A tryptophan, flanked by phenylalanines and lying near a run of acidic side chains, marks this site on a type 11 methyltransferase from Thermincola. The binder is a nanobody, numbered sequentially along its chain. Nothing here has been measured: structures and binding outcomes alike are predictions.

Target: MTKGKEYFDNIAVSWDEKFKPDVNKIEKILDIAKIPDGSTVLDVGTGTGVLVPFLNEAGCRIDAVDISEKMLEVARAKFPGMANFIAADMQSADLQKKYDVVICHNVYPHFSDKELTLKNIFKHLLTGGRLLIAHSASREEVNSRHQANREVKDDVLPPVTELAGLAERSGYKTIYTEDAEVYVYMGGKE

Starting nanobody: QVQLQESGGGLVQPGGSLTLSCAASGYSIILSIVGWFRQAPGKENEGVAAISVLYGPTTYADSVKGRFTISRDNAKDTVYLRMNSLKPEDTAIYYCASLPRRVRTRRRDLYWGQGTQVTVSS

Predicted complex (target, then binder):
């Protein structure tokens, strides 16, 4: 019995194509990260919770932090029970907790003091834990979008090697970099 | 194990209303496309309505536009089909189907519920 399978499959393909660029890049980033099932994860700059459903489906226990209470209100409404949403400025916050993985997705160029933020994140990692800084777009795409928007025109995503240098001076050991269709830095705490 | 369970079917008079529920267990529906399908006696299956749970787009069969509304409650992992202005030709077994996205395997396996009967009769 077909049960309308062809109709449903056509809808799924059409909508998957419509949203595919962002989802495929998020999936690529998560493939690179290889976050173990059951990991405790901090999602920094979660905004309206873009990564939350993906991390939840991957089996992660999620704390999601953003400075904007309004963004978190949206995220809590969209994803009830999927994460612990925390209003804080990660540059200075003490969450009184350590994580297996800390993720900064689509947020790094917006940190006002990148070095201070990276050092504060380092304090929140377990030994053997990892920092993931990622963007679901190329560096050129990110910077072109920022240049077209007055409010963020100065928020530049640097070459990943520059980010890696800063992270290394902040205590991280570089595990992986990619500066291509997606932008990825991964560093560990030894 | 992934399971879908429909409920809310029954007997209703023409012009009446029913709301069907599709409750998911064994996974979160947030990354799914969820659809309602129906099969009337002697007829082929037809898609009735569908929703991309995370992103929100909906679509409806022409025969139900303006009368049926698909919606979701993420906290309950449940999708609803509110059916108003019901007609005898809406009589069918209604099935919920889900096409989840699996982060770790990238598989797009299609899951079906058991169906719930809706009968519109004087």
């Amino acid at each position: 019995m077909t049960k309308g399978k062809e109709y449903f499959d056509n809808i799924a393909v059409s909508w998957d194509e419509k949203f595919k660029p962002d989802v495929n890049k998020i999936e690529k980033i998560l493939d690179i990260a290889k976050i173990p099932d059951g990991s405790t994860v901090l999602d920094v700059g979660t905004g309206t919770g873009v990564l939350v459903p993906f991390l939840n489906e991957a089996g992660c226990r999620i704390d999601a932090v953003d400075i904007s209470e309004k963004m978190l209100e949206v995220a809590r409404a969209k994803f009830p029970g999927m994460a612990n949403f925390i209003a804080a400025d990660m540059q200075s916050a003490d969450l009184q907790k350590k994580y297996d993985v800390v993720i900064c997705h689509n947020v790094y160029p917006h940190f006002s003091d990148k070095e201070l933020t990276l050092k504060n994140i380092f304090k929140h990692l377990l030994t053997g834990g990892r920092l993931l800084i990622a963007h679901s777009a190329s560096r050129e795409e990110v910077n072109s979008r920022h240049q077209a928007n007055r409010e963020v025109k100065d928020d530049v995503l640097p070459p990943v090697t520059e980010l890696a240098g800063l992270a290394e001076r902040s205590g991280y050991k570089t595990i992986y970099t990619e500066d291509a269709e997606v932008y990825v830095y991964m560093g560990g705490k030894e | 194990q992934v399971q879908l369970q429909e409920s809310g079917g029954g007997l209703v008079q023409p012009g009446g209303s029913l709301t069907l529920s599709c409750a998911a267990s064994g996974y979160s529906i947030i990354l799914s496309i969820v659809g309602w399908f129906r099969q009337a006696p002697g007829k082929e299956n037809e898609g009735v309505a569908a929703i991309s749970v995370l992103y929100g787009p909906t679509t409806y069969a022409d025969s139900v536009k303006g009368r049926f509304t698909i919606s979701r409650d993420n906290a309950k992992d449940t999708v609803y089909l509110r059916m108003n202005s019901l007609k005898p030709e809406d009589t069918a077994i209604y099935y919920c189907a889900s096409l989840p996205r699996r982060v770790r395997t990238r598989r797009r396996d299609l899951y079906w519920g058991q169906g719930t009967q809706v009968t519109v009769s004087s």

Each step edits the parent sequence, the best design so far, and is compared with it.

## Step 1

Q: What does L31S/R106N, in CDR1 and CDR3, do?

A: Computed binding goes down sharply. Binder Leu31 rests on target Pro53, Phe54 and Glu57, while Arg106 pairs with target Glu27 and Asp31. The variant cannot be placed reliably, perhaps because it gives up both nonpolar surface and positive charge.

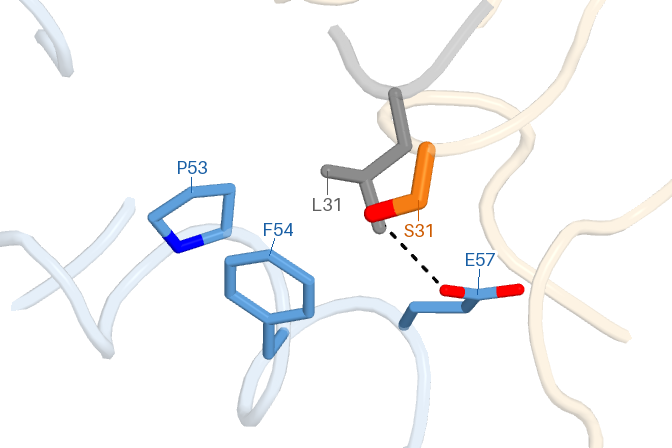
L31S beside target Pro53, Phe54 and Glu57, with the old side chain gray, the new one orange and target residues blue. Each close-up shows one of several predicted models, with close polar atoms joined by dashes; the description keeps to bonds found in a majority of the models.

## Step 2

Q: How does S52E/L110F, in CDR2 and CDR3, fare?

A: It ranks far lower, with no dependable pose. In the parent, Ser52 touches target Trp15, and Leu110 meets target Lys5 and Phe8. A charge against tryptophan may be costly, but this pair alone cannot assign blame.

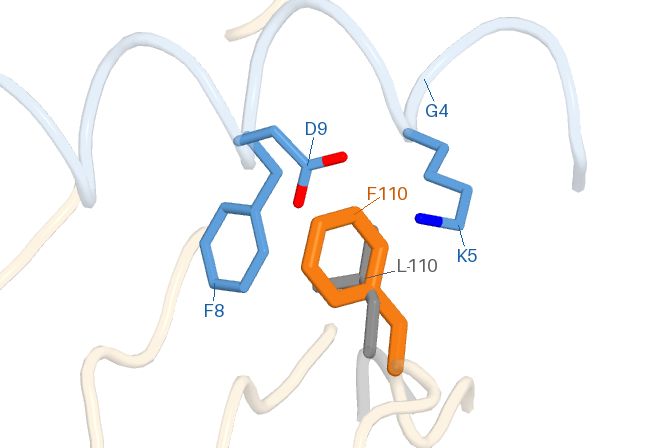
L110F near target Lys5, Phe8 and Asp9.

## Step 3

Q: What follows from P57S/V103L, in CDR2 and CDR3?

A: The modelled interaction gets weaker. Binder Ser57 keeps proline's contact with target Phe19 but loses Trp15. Leu103 retains valine's contacts with target Phe54 and Glu57, including the backbone hydrogen bond, but trades Leu30 for Glu27. Either loss of nonpolar contact could matter.

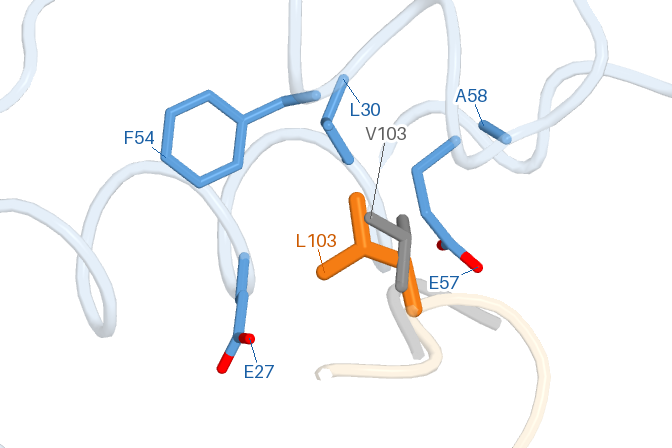
V103L among target Glu27, Leu30, Phe54 and Glu57.

## Step 4

Q: And G35L/L54R, in CDR1 and CDR2?

A: This pair is predicted to diminish binding greatly. Binder Gly35 only grazes target Phe8, whereas Leu54 sits against target Pro53 and Phe79. Arginine would bring charge to that nonpolar patch, though the variant's placement is too uncertain to tell.

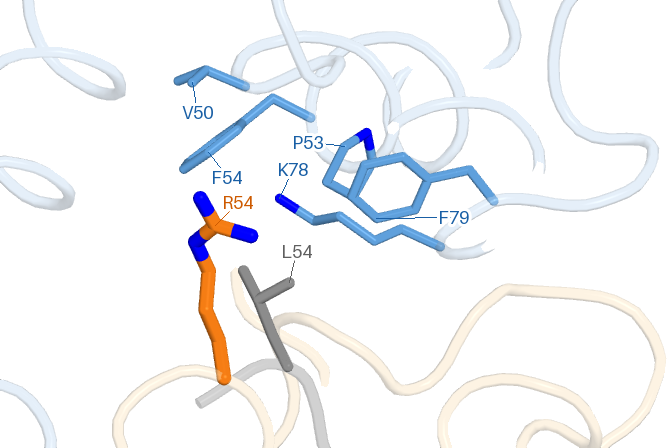
L54R near target Pro53, Phe54 and Phe79.

## Step 5

Q: Where does I33L/V103F, in CDR1 and CDR3, rank?

A: Much lower, and without a trustworthy pose. Binder Ile33 fits against target Phe8, Ala12 and Trp15, and Val103 against Leu30, Phe54 and Glu57. Both replacements are hydrophobic, so shape or size is the likelier problem.

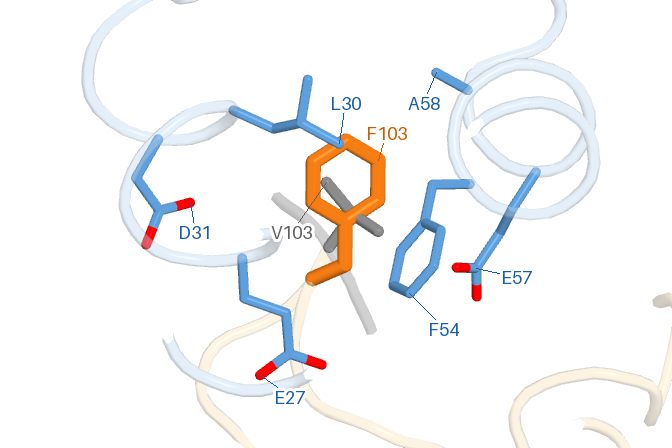
V103F beside target Leu30, Phe54 and Glu57.

## Step 6

Q: What about L99V/V103T, both in CDR3?

A: Computed binding drops steeply, and no convincing complex emerges. Shortening binder Leu99 may pull it away from target Phe8. Threonine resembles Val103 in shape but would bring a hydroxyl toward target Leu30 and Phe54.

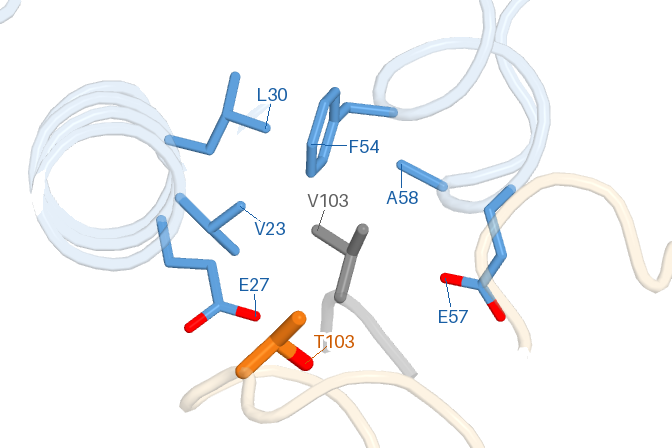
V103T laid onto the earlier design's pose, near target Leu30, Phe54 and Glu57.

## Step 7

Q: What happens with S52N/L110F?

A: Computed binding goes up, and this becomes the parent sequence. Binder Asn52 still touches target Trp15, and Phe110 still meets Lys5 and Phe8. Nearby, target Phe8 gains binder Ala50 but loses Ile33, so the contacts do not clearly explain the gain. Only position 52 differs from step 2, so neutral asparagine suits it far better than glutamate.

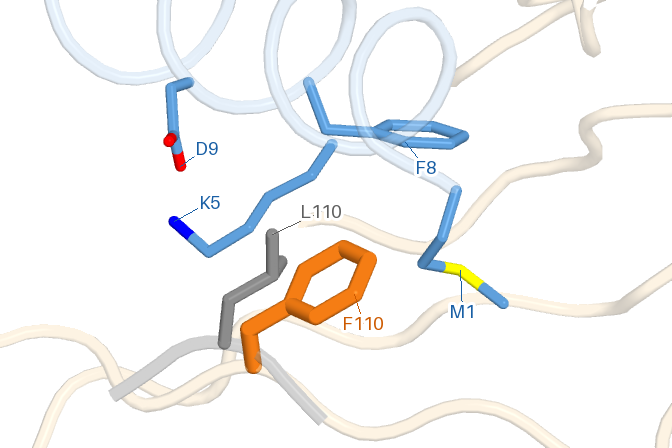
L110F beside target Lys5 and Phe8.

## Step 8

Q: How does I33L/N52L, in CDR1 and CDR2, compare?

A: The modelled interaction gets far weaker, leaving the pose unresolved. Binder Ile33 and Asn52 both border target Trp15, where leucines may fit poorly. I33L recurs from step 5, which casts suspicion on it without isolating it.

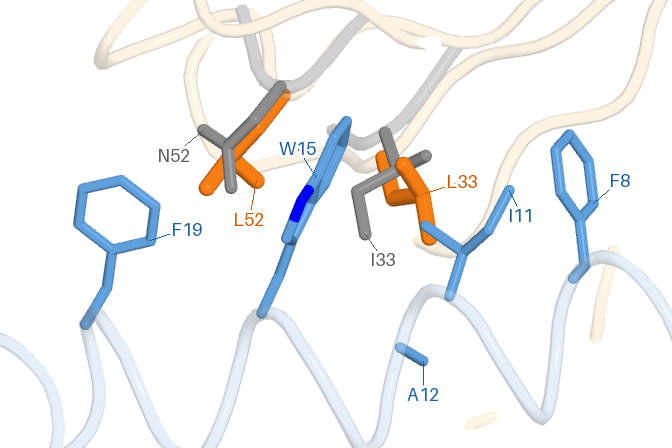
I33L/N52L around target Phe8, Ala12 and Trp15.

## Step 9

Q: What comes of R106S/F110W, both in CDR3?

A: It ranks much lower and lacks a credible pose. Serine cannot reproduce binder Arg106's salt bridge to target Asp31, and tryptophan may be too bulky where Phe110 meets target Lys5 and Phe8.

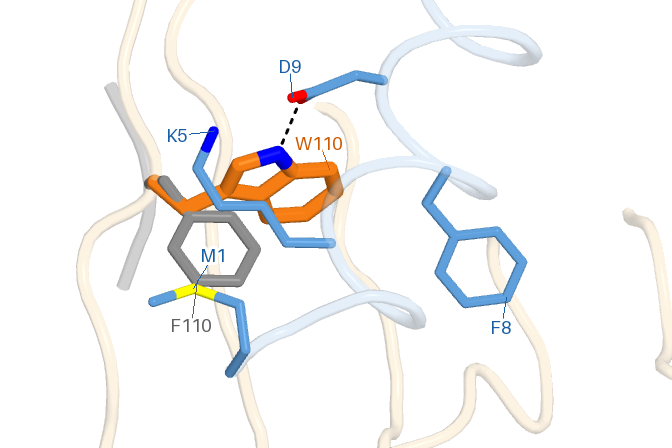
F110W near target Lys5, Phe8 and Asp9.

## Step 10

Q: What is the effect of Y55S/R102W, in CDR2 and CDR3?

A: Predicted binding falls a long way. In the parent, Tyr55 covers target Phe19 and Val23, and Arg102 pairs with target Glu57. The edits remove that ring and that charge, and no reliable pose remains to separate their effects.

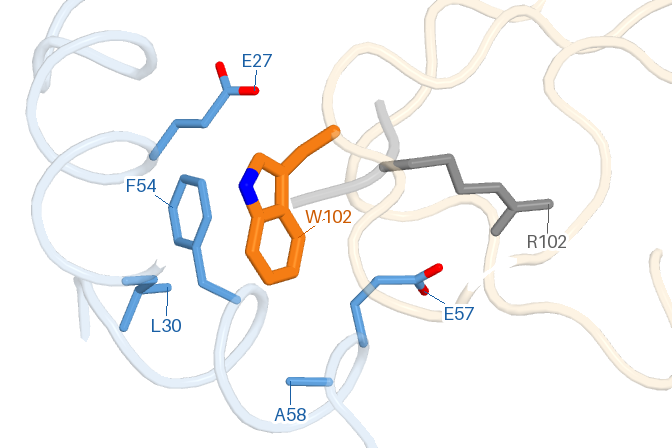
R102W near target Phe54, Glu57 and Ala58.

## Step 11

Q: How does L54Y/P100R, in CDR2 and CDR3, turn out?

A: It is predicted to boost binding, and both edits carry forward. Binder Leu54 touches target Phe54 and Phe79; tyrosine instead spans Pro21, Val23, Pro53 and Phe54 and hydrogen-bonds to the backbone of Val50. Binder Arg100 forms a salt bridge with target Glu57, where proline makes no lasting contact. Either could account for the gain.

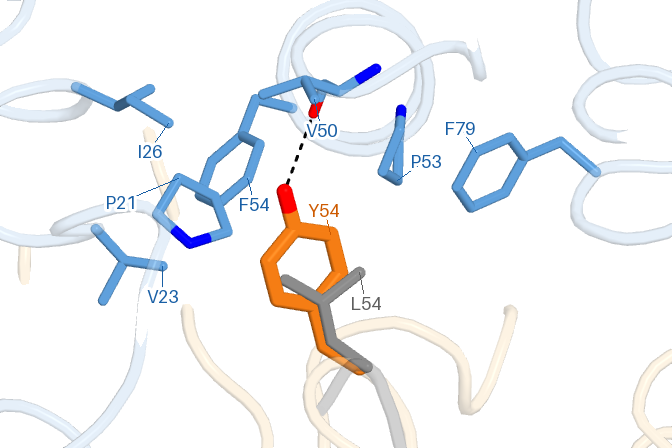
L54Y among target Pro21, Val23, Val50, Pro53 and Phe54.

## Step 12

Q: Where does R101F/R106S, within CDR3, land?

A: Far lower in the ranking, with its placement uncertain. Binder Arg101 bridges target Asp16 and Glu27, and Arg106 bridges Glu27 and Asp31. Neutral replacements probably leave this acidic stretch short of partners.

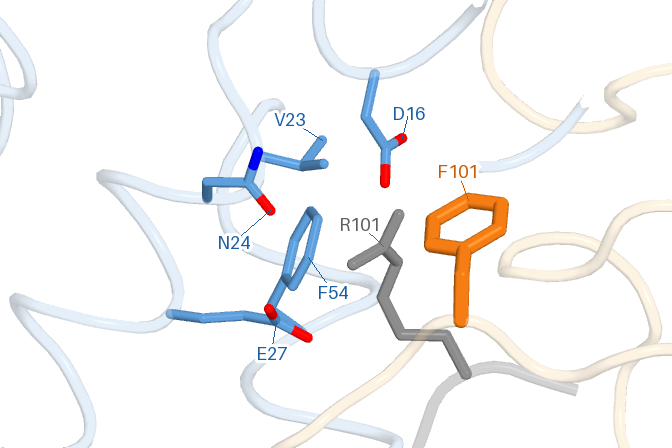
R101F laid onto the earlier design's pose, near target Asp16, Val23 and Glu27.

## Step 13

Q: What does G35L/Y55R do?

A: Computed binding goes down. Binder Leu35 now presses on target Phe8, but Arg55 loses tyrosine's contacts along target Phe19 to Val23, including backbone hydrogen bonds, and sits near the like-charged Lys20. Repulsion is a plausible cause. That a pose survives with G35L also hints at L54R as the trouble in step 4, although the parents differ.

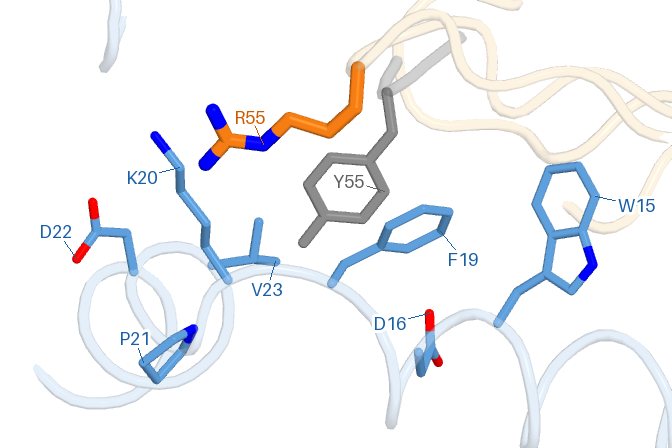
Y55R beside target Phe19, Lys20, Pro21 and Val23.

## Step 14

Q: And I30A/Y55Q, in CDR1 and CDR2?

A: The modelled interaction gets stronger, giving a new parent sequence. Binder Ala30 keeps isoleucine's contacts with target Phe79 and Met82 but loses Pro53. Gln55 covers less than tyrosine, yet touches target Phe19 and hydrogen-bonds to the backbones of Phe19 and Pro21. Binder Tyr54 now reaches target Phe79, and Arg101 reaches Phe54, so smaller side chains may let their neighbours settle.

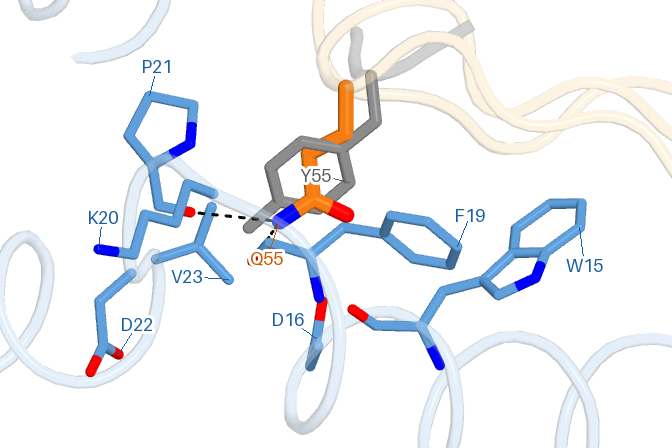
Y55Q beside target Phe19, Lys20 and Pro21.

## Step 15

Q: How does Y54W/R104Q, in CDR2 and CDR3, fare?

A: It is predicted to diminish binding severely, with no settled pose. Tryptophan is larger than binder Tyr54 and lacks its hydroxyl, the likely partner of target Val50. Glutamine may be too short for Arg104's hydrogen bonds to the backbones of target Ile35 and Ala58.

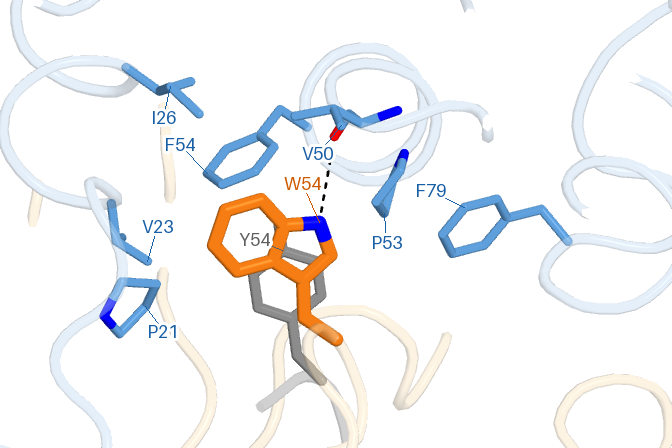
Y54W among target Val23, Val50, Pro53 and Phe54.

## Step 16

Q: What follows from S28G/R101S, in CDR1 and CDR3?

A: Computed binding goes down heavily, and the complex is ill defined. Binder Ser28 only brushes target Asn56 and Met82, whereas Arg101 pairs with target Asp16 and Glu27 and lies against Val23 and Phe54. Losing the arginine is the likelier cause, though glycine could also loosen CDR1.

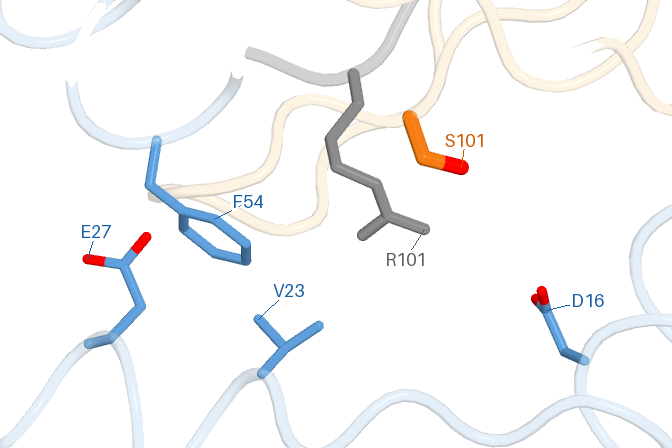
R101S near target Asp16, Val23, Glu27 and Phe54.

## What the target wants

The best design comes from step 14 and carries I30A/S52N/L54Y/Y55Q/P100R/L110F. It ranks far higher than the start, with a confidently predicted interface.

Final nanobody: QVQLQESGGGLVQPGGSLTLSCAASGYSIALSIVGWFRQAPGKENEGVAAINVYQGPTTYADSVKGRFTISRDNAKDTVYLRMNSLKPEDTAIYYCASLRRRVRTRRRDFYWGQGTQVTVSS

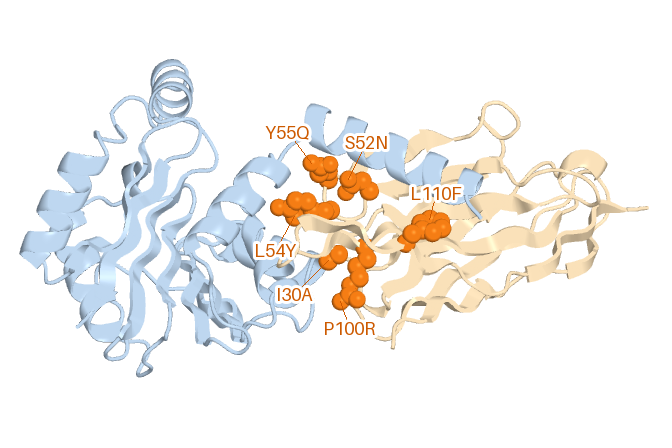
The final complex, with the target pale blue, the binder pale orange and side chains that differ from the start as orange spheres.

The predictions favor close nonpolar fit around target Phe8 and Trp15, supplied by binder Ile33, Pro57, Leu99 and Phe110, with a small, neutral, polar residue at 52. Around target Pro53 and Phe54, they favor binder Leu31, a compact Val103, and Tyr54, which combines a ring with a hydrogen bond. Alanine suffices at binder position 30, and glutamine at 55 suits the exposed backbone of the target's Phe19 to Pro21 loop.

They also favor arginines in CDR3: 100 and 102 for target Glu57, 101 and 108 for Asp16, 101 also for Glu27, 106 for Asp31, and 104 for the backbone of Ile35 and Ala58.

Because the edits come in pairs, most individual preferences remain inferences. With that caution, the predictions argue against removing those arginines, placing charge at binder positions 52 or 54, setting a positive side chain beside target Lys20, or reshaping the close-fitting Ile33 and Val103.